# Shaping a nanobody against a DUF952 protein

A phenylalanine on one of the target's helices offers its ring to the binder, with a tyrosine beside it and histidines and prolines nearby. The target is a DUF952 domain-containing protein from Chloroflexota, and the binder is a nanobody.

Target sequence: MSEDHRIYHITTQKAWDQACSEGDYRADSLVSQGFIHCSRRDQALRVGNAFYKETPDLVLLHIDPTRLSAELRYDPPDHPSGTPPSTGEEERFPHLYGALNLEAVIAVTPMHLNDAGDYDERIFG

Starting nanobody: QVQLQESGGGLVQAGGSLKLSCTASGLTSSINAMGWFRQIARKKREFVASIGLKSGRTNYLDSVKGRFIISRDDAKNTLYLQMNSLKPEDTAVYYCAAITPDDAGDDGGDTSYWGQGTQVTVSS

A model of the two together, with the target as the first chain:
């Protein structure tokens, strides 16, 4: 199966273990925003390096979008109120509008920082 | 309630420097990083820099590494961005953000708290 069709989600090992026990995965954003944030491969590295270096015990969920039970959309980022409208084209990200069914998760890889303190291609296994 | 206020923007010639400040109030335990983003006219909004509130670990947009320095003063709840060797392409509205990694979203903006922005204009 080609990796170039996968989408990805960064979460903690603890949250993933809970999902395996409960039968599906639900990120906090599903309640607060109505969808789970996902990334294409190149987006996942940028997101990880920008925001996730403080969080220990992360895993990367490898998701086959053809196996998803919930609706997948490619949306621009949802910005808080008070931010002016973008004057340019927004990058689109995969958003999953419902719980992540476990059979869509085809691999789970640990996320480790390299010697320079960055995530790199090794997070993809 | 999280509130963020930026200051320090302005007009500067290429090669010059500016220091942005962001004062924060109401930070919750779910916020573990702060950062700067910028909106360049007619381009995508982009991440500039972040700093971890516990570890102090930083991350930078590649094009600003070595020129910009993020830091903070815990006693004043103030985040700084020292911008050196400024170029016309750095012209943007700069936003301070408080970041929750569980809901950091796509580019940090979806789940972050934002200030009002401060304009930086770099003349050639």
């Amino acid at each position: 199966m080609s990796e170039d069709h996968r989408i990805y989600h960064i979460t903690t090992q603890k949250a993933w273990d809970q999902a395996c026990s409960e039968g599906d995965y639900r990120a906090d954003s599903l309640v607060s925003q109505g969808f789970i944030h996902c990334s294409r491969r190149d987006q996942a590295l940028r997101v990880g390096n920008a925001f996730y270096k403080e969080t220990p015990d992360l895993v990367l969920l490898h998701i086959d979008p053809t196996r998803l039970s919930a609706e997948l959309r490619y949306d621009p980022p949802d910005h808080p109120s008070g931010t002016p409208p973008s004057t340019g084209e927004e990058e689109r990200f995969p958003h999953l509008y419902g719980a992540l069914n476990l059979e869509a998760v085809i691999a789970v890889t640990p996320m480790h920082l390299n010697d320079a303190g960055d995530y790199d291609e090794r997070i993809f296994g | 309630q999280v509130q963020l206020q930026e200051s320090g923007g302005g007009l500067v010639q290429a090669g010059g420097s500016l220091k942005l400040s962001c004062t924060a109030s109401g930070l919750t335990s779910s916020i573990n990083a702060m950062g700067w983003f910028r909106q360049i006219a007619r381009k995508k909004r982009e991440f500039v820099a972040s700093i971890g509130l516990k570890s102090g670990r930083t991350n930078y947009l590649d094009s600003v590494k070595g020129r910009f320095i993020i830091s903070r003063d815990d006693a004043k709840n103030t985040l700084y961005l020292q911008m050196n060797s400024l170029k016309p392409e750095d012209t943007a509205v700069y936003y301070c953000a408080a970041i929750t990694p569980d809901d950091a979203g796509d580019d940090g903006g979806d789940t972050s708290y934002w200030g009002q922005g401060t304009q930086v204009t770099v003349s050639s």

Every structure and binding effect described here is a computational prediction, not a measurement. Numbering is sequential along each chain, rather than by an antibody scheme. Each mutant is built on the best design so far, called the reference. Edited residues always belong to the binder, and the residues they touch to the target.

## CDR3 and its neighbors

What happens with valine in place of both Arg57 and Asp103, and glutamate in place of Thr111? Arg57 lies against the target's Lys53 and Leu113, Asp103 hydrogen-bonds to Ser29's backbone, and Thr111 grazes Gln33 and His37.

Result: A predicted loss, with no reliable pose. Valine cannot match arginine's reach or aspartate's hydrogen bond, and either may matter.

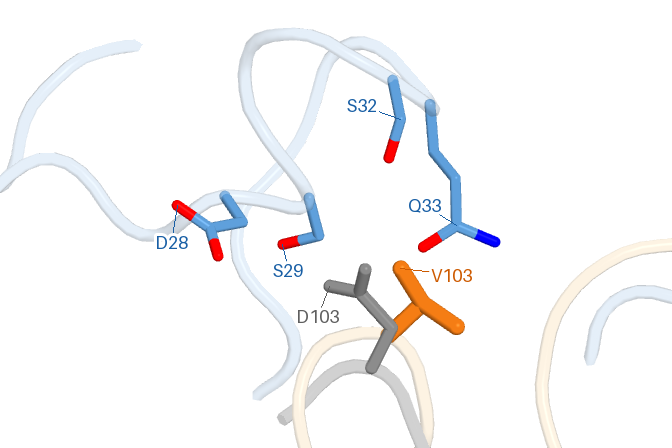
Valine in place of Asp103 near the target's Asp28 and Ser29, with the old side chain gray, the new one orange and target residues blue. These views use one predicted model apiece and draw its polar contacts as dashes; the text counts only contacts that most of the models share.

How about threonine in place of Ile99 and aspartate in place of Gly108? Ile99 rests on the target's Phe51, which Gly108 only brushes.

Result: The calculation disfavors the pair and cannot place the binder confidently. Polar groups probably make poor partners for that ring.

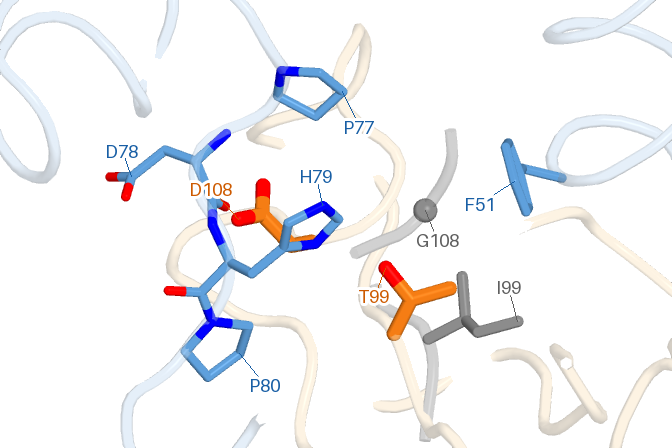
Threonine in place of Ile99 and aspartate in place of Gly108, with the target's Phe51 and His79.

What follows from tyrosine in place of Gly56, serine in place of Gly105 and glycine in place of Asp110? Gly56 skims the target's Glu54, and Gly105 skims His37 and Val47. Asp110 hydrogen-bonds with Gln33, His37 and Asp78, and lies against Pro77.

Result: Binding is predicted to weaken, and the pose is uncertain. Losing Asp110's side-chain bonds could explain it, as could crowding where the glycines were.

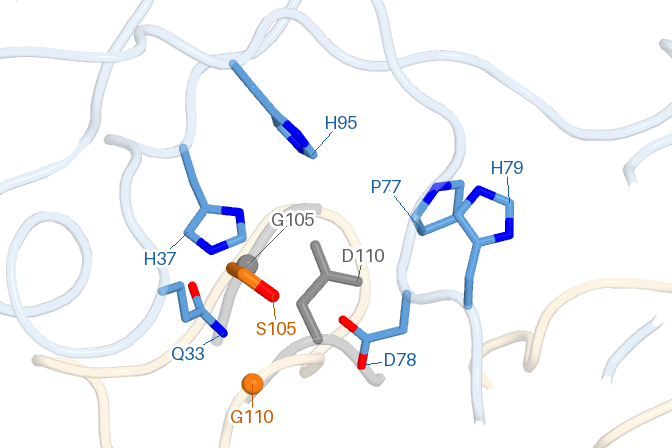
Glycine in place of Asp110 and serine in place of Gly105, with the target's Gln33, His37 and Asp78.

What about lysine in place of that same Asp110, and glutamine in place of Thr111, which sits loosely by the target's Gln33 and His37?

Result: This mutant is expected to be a weaker binder and has no dependable pose. Lysine reverses the charge and cannot accept a hydrogen bond from His37, which may contribute.

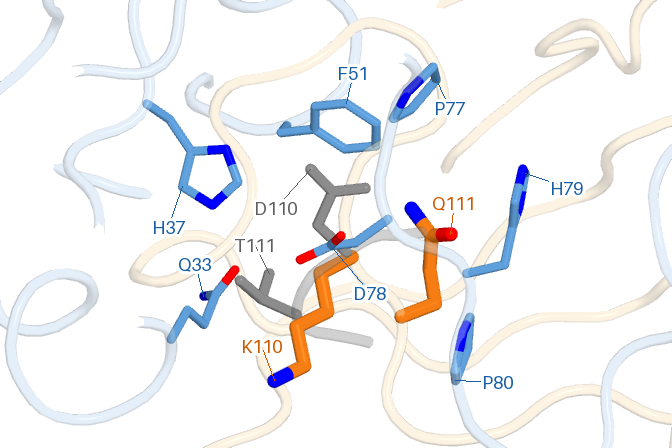
Lysine in place of Asp110 and glutamine in place of Thr111, with the target's Gln33 and His37.

How does the binder fare with arginine in place of Gly52, valine in place of Pro101 and glycine in place of Asp107? Gly52 grazes the target's Glu54, Pro101 rests on Tyr52 and bonds to it through the backbone, and Asp107 meets Pro77.

Result: A predicted loss, without a trustworthy pose. Removing a proline and adding a glycine may loosen CDR3, while arginine may not fit.

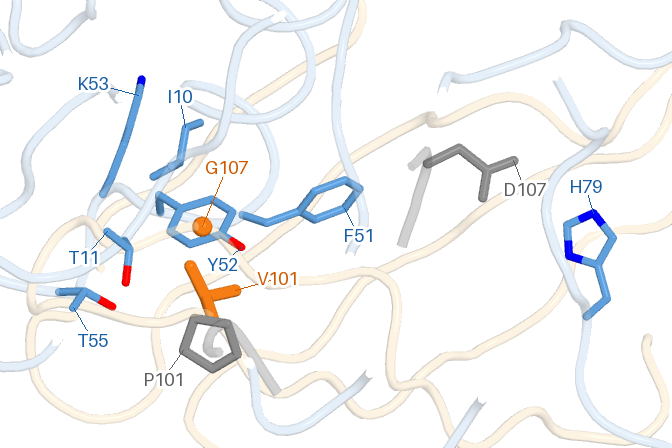
Glycine in place of Asp107 and valine in place of Pro101, with the target's Phe51 and Tyr52.

## Around the target's Asn49 and Phe93

What comes of serine in place of Asn32, threonine in place of Asn59 and tyrosine in place of Asp107? The old residues lean on the target's Glu54, Asn49 and Pro77, respectively.

Result: The edits are predicted to strengthen binding, and all enter the reference. Ser32 still touches Glu54, Thr59 adds hydrogen bonds to Lys53 and Asn49's backbone, and Tyr107 settles against Arg46 and Phe93. The new bonds and aromatic packing plausibly outweigh contacts lost elsewhere, though no edit is isolated.

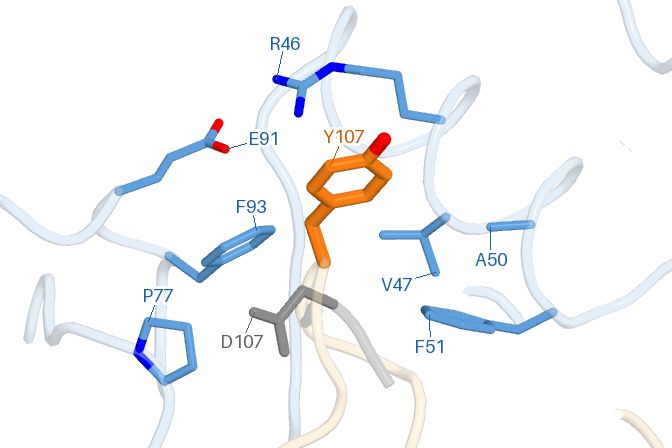
Tyrosine in place of Asp107, with the target's Arg46, Pro77 and Phe93.

What about phenylalanine in place of both Ile99 and Asp110, and glutamate in place of Tyr107? Ile99 contacts the target's Phe51, Asp110 bonds to His37, and Tyr107 lies on Arg46 and Phe93.

Result: The prediction hardly moves, so the reference stays. Both new rings meet Phe51, and Glu107 keeps Phe93. Added packing may offset the lost His37 bond.

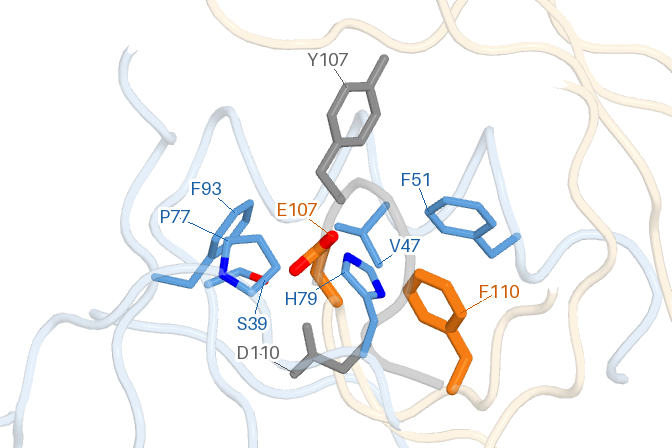
Glutamate in place of Tyr107 and phenylalanine in place of Asp110, with the target's Phe51 and Phe93.

What changes with tyrosine in place of Asp102 and alanine in place of Gly105? Asp102 sits near the like-charged Asp28 of the target, and Gly105's backbone bonds to Ser39.

Result: The calculation shows no clear preference. Tyr102 reaches Thr12, while Ala105 loses the bond and makes only light contacts. Relief from repulsion may balance that loss.

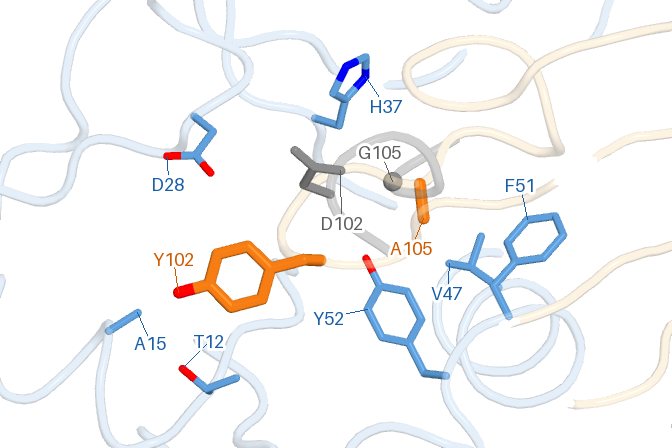
Tyrosine in place of Asp102 and alanine in place of Gly105, with the target's Thr12, Asp28 and His37.

What happens with asparagine in place of Thr59, leucine in place of Asp106 and aspartate in place of Tyr107? Thr59 bonds to the target's Asn49 and Lys53, Asp106 bonds to His37 and His95, and Tyr107 covers Arg46 and Phe93.

Result: A large predicted loss, with no credible pose. Two edits undo part of the earlier gain, and leucine cannot hydrogen-bond to the histidines, which probably adds to the cost.

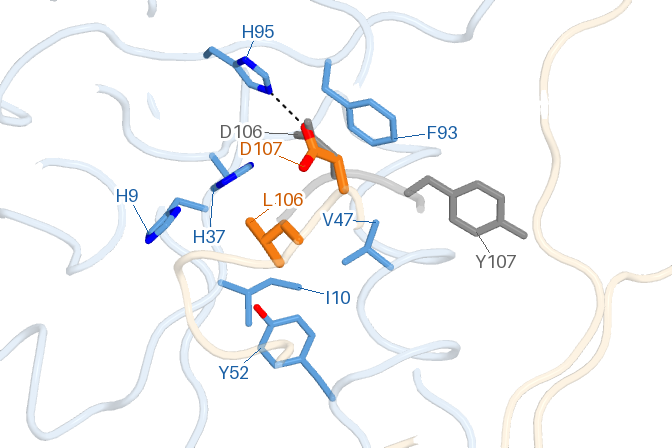
Leucine in place of Asp106 and aspartate in place of Tyr107, with the target's His37, Phe93 and His95.

## CDR2 and the middle of CDR3

How do asparagine in place of Arg57 and alanine in place of Gly105 compare? Arg57 spans the target's Lys53 and Leu113, and Gly105 bonds to Ser39.

Result: Predicted binding is about unchanged. Asn57 gives up Leu113 but bonds to Lys53 and Gly117's backbone, apparently a fair exchange. Ala105 again touches only lightly.

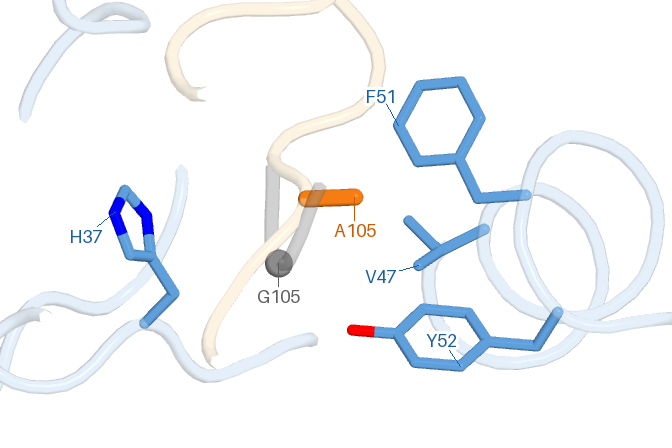
Alanine in place of Gly105, with the target's His37, Val47 and Tyr52.

What about glutamine in place of Arg57, glycine in place of Asp106 and leucine in place of Gly108? Arg57 contacts the target's Lys53 and Leu113, Asp106 holds His37 and His95, and Gly108 skims Phe51 and His79.

Result: The mutant is strongly disfavored by the calculation, and its placement is unresolved. Removing Asp106's histidine bonds is again a likely cause.

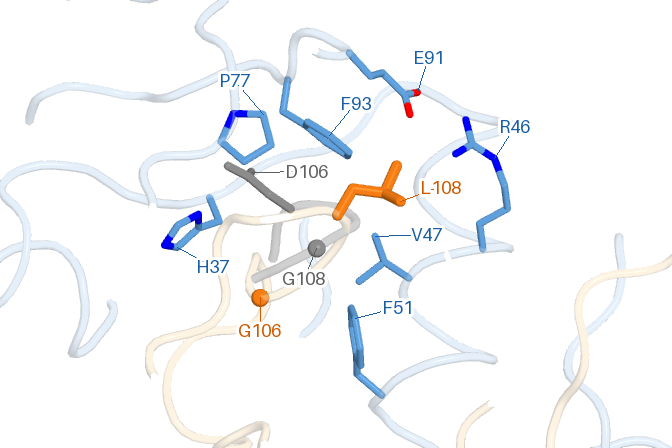
Glycine in place of Asp106 and leucine in place of Gly108, with the target's His37, Phe51 and Phe93.

What follows from threonine in place of Gly52, which grazes the target's Glu54, and isoleucine in place of Tyr107, which rests on Arg46 and Phe93?

Result: A much weaker binder is expected, with no convincing pose. Since glutamate at 107 is tolerated in another mutant, suspicion falls on crowding at 52, though isoleucine's branching could also matter.

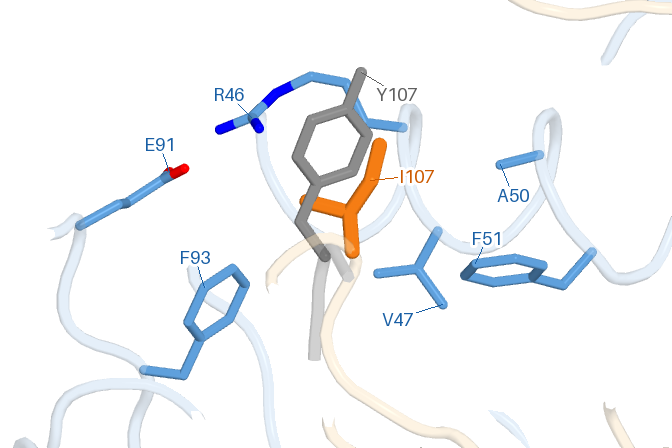
Isoleucine in place of Tyr107, with the target's Arg46 and Phe93.

What comes of glutamate in place of Asp102, valine in place of Ala104 and glycine in place of Ser112? Asp102 neighbors the target's Asp28, Ala104 touches Phe51, and Ser112 brushes Ser81.

Result: Neither a gain nor a loss is predicted. Val104 trades Phe51 packing for a backbone bond to Tyr52, perhaps evenly, while Glu102 and Gly112 make only glancing contacts.

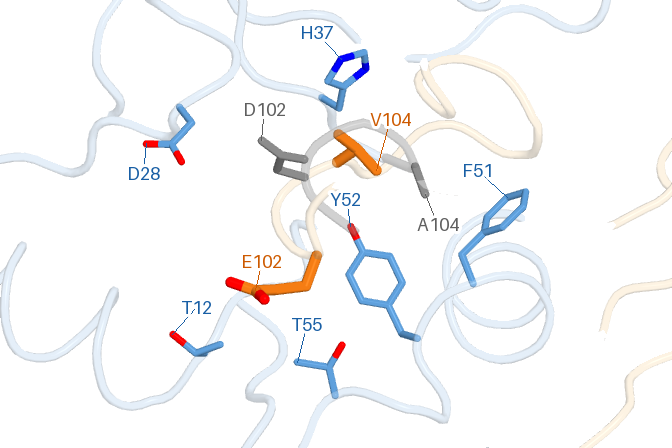
Glutamate in place of Asp102 and valine in place of Ala104, with the target's Asp28, Phe51 and Tyr52.

## Beside the target's Phe51 and Tyr52

What happens with valine in place of Ala33, tyrosine in place of Asp102 and leucine in place of Gly108? Ala33 has no steady contact, Asp102 faces the target's Asp28, and Gly108 skims Phe51 and His79.

Result: A predicted gain, and this mutant becomes the reference. Leu108 now presses on Phe51, Val33 brushes it, and Tyr102 grazes Thr12. Fuller nonpolar cover of the ring is a likely reason, since Tyr102 brings no net gain in its earlier pairing.

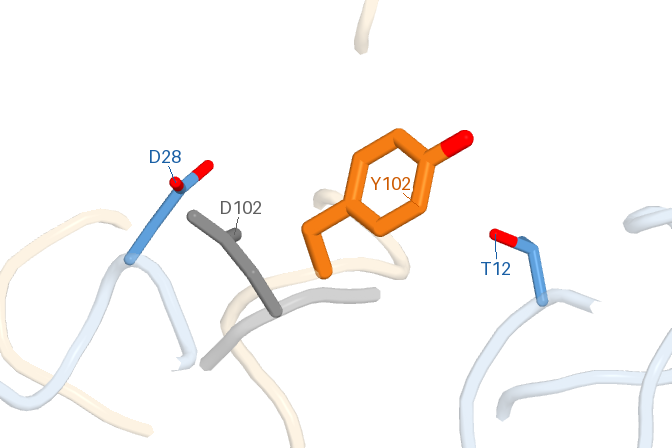
Tyrosine in place of Asp102, with the target's Thr12 and Asp28.

How about leucine in place of Gly52, threonine in place of Pro101 and tyrosine in place of Gly109? Gly52 lies near the target's Glu54, Pro101 engages Tyr52, and Gly109 brushes Gln33 and Asp78.

Result: Binding is predicted to weaken sharply, leaving the pose undetermined. Every mutant altering Gly52 or Pro101 fares poorly, suggesting that these residues maintain loop shape.

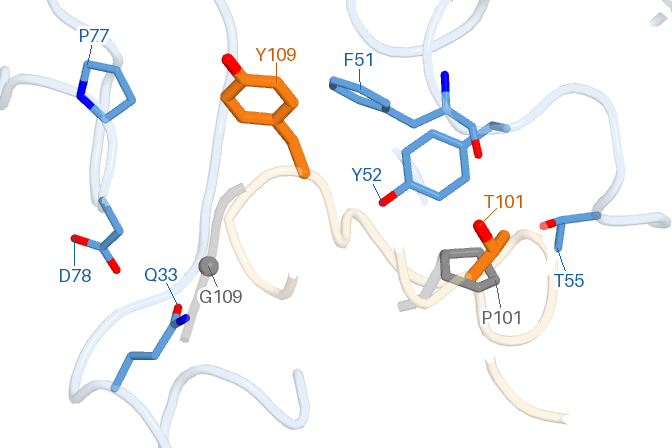
Threonine in place of Pro101 and tyrosine in place of Gly109, with the target's Gln33, Tyr52 and Asp78.

What about isoleucine in place of Leu53, tyrosine in place of Arg57 and methionine in place of Tyr107? Leu53's backbone bonds to the target's Glu54, Arg57 lies on Lys53 and Leu113, and Tyr107 now meets Pro77 and Phe93.

Result: The calculation disfavors this combination. Ile53 and Tyr57 keep the old contacts, and Met107 exchanges Pro77 for Arg46, Val47 and Ala50 while retaining Phe93. The contacts do not readily explain the loss.

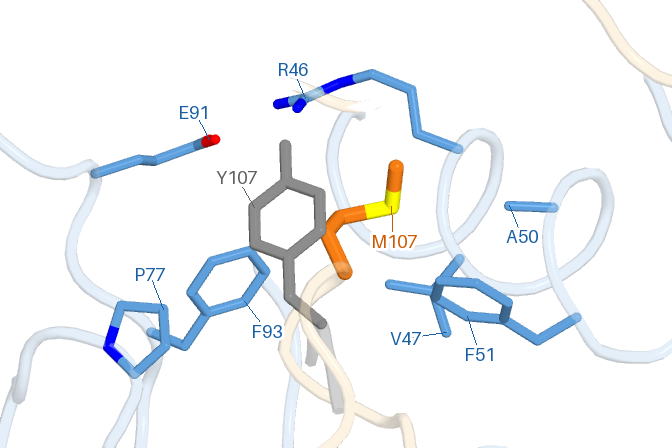
Methionine in place of Tyr107, with the target's Arg46, Val47, Ala50, Pro77 and Phe93.

## Along the edges of CDR3

What follows from asparagine in place of Gly105, lysine in place of Tyr107 and threonine in place of Ser112? Gly105 skims the target's His37, Ser39 and Val47, Tyr107 contacts Pro77 and Phe93, and Ser112 has no steady partner.

Result: A weaker binder is expected. The pose shifts, taking Lys107 to His37 and Asn105 toward Thr11, while Thr112 stays free. Asparagine may be too large here, and the tyrosine's packing is gone.

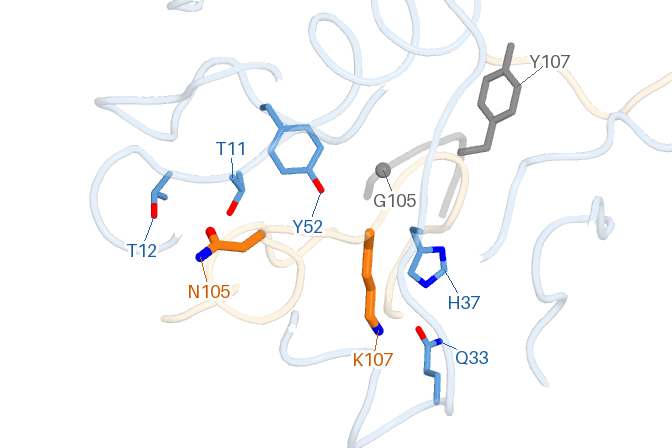
Lysine in place of Tyr107 and asparagine in place of Gly105, with the target's Thr11, His37 and Tyr52.

What changes with valine in place of Tyr102, which grazes the target's Thr12, and alanine in place of Ser112, which lacks a steady contact?

Result: The pair is favored by the calculation and is carried forward. Val102 only brushes Asp28, and Ala112 remains free. Elsewhere, the binder's Asp103 and Lys54 gain hydrogen bonds to the target's Asp28 and Glu54, and the binder's Arg45 meets Pro80, so the benefit may be indirect.

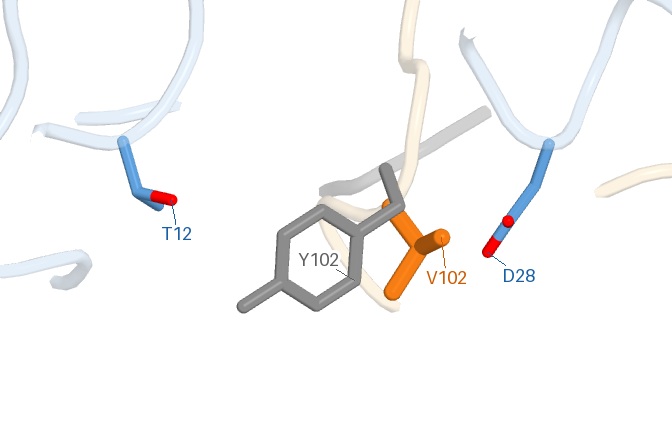
Valine in place of Tyr102, with the target's Thr12 and Asp28.

## The interface as a whole

This last reference is the best design, with a confidently modelled interface and far stronger predicted binding than the start. It carries Ser32, Val33, Thr59, Val102, Tyr107, Leu108 and Ala112.

Final nanobody: QVQLQESGGGLVQAGGSLKLSCTASGLTSSISVMGWFRQIARKKREFVASIGLKSGRTTYLDSVKGRFIISRDDAKNTLYLQMNSLKPEDTAVYYCAAITPVDAGDYLGDTAYWGQGTQVTVSS

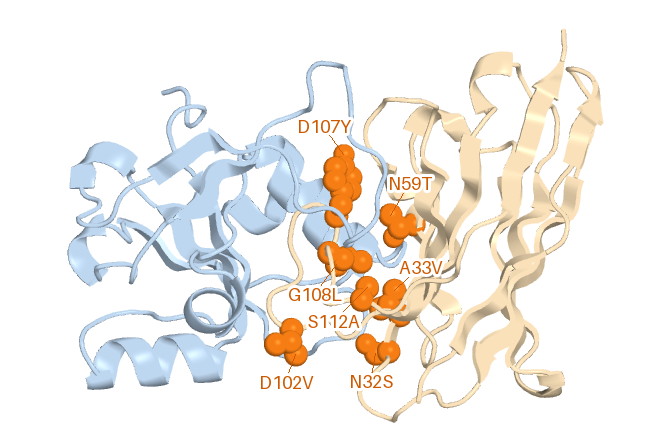
The final complex, with the target pale blue, the binder pale orange and side chains that differ from the start as orange spheres.

The predictions favor nonpolar cover for the target's Phe51, supplied by the binder's Phe37, Phe47, Ile99, Ala104 and Leu108. They favor aspartate at binder position 106 for the target's His37 and His95, tyrosine at 107 beside the target's Pro77, and proline at 101 against the target's Tyr52. In CDR2, hydrogen-bonding side chains such as Ser55 and Thr59 suit the target's Glu54, Asn49 and Lys53. Binder position 102 appears to suit a modest, uncharged residue.

Mutants that remove the binder's Asp106 or Pro101, enlarge Gly52, or put polar groups at 99 and 108 are disfavored. Because edits always come in combination, each of these preferences remains an inference.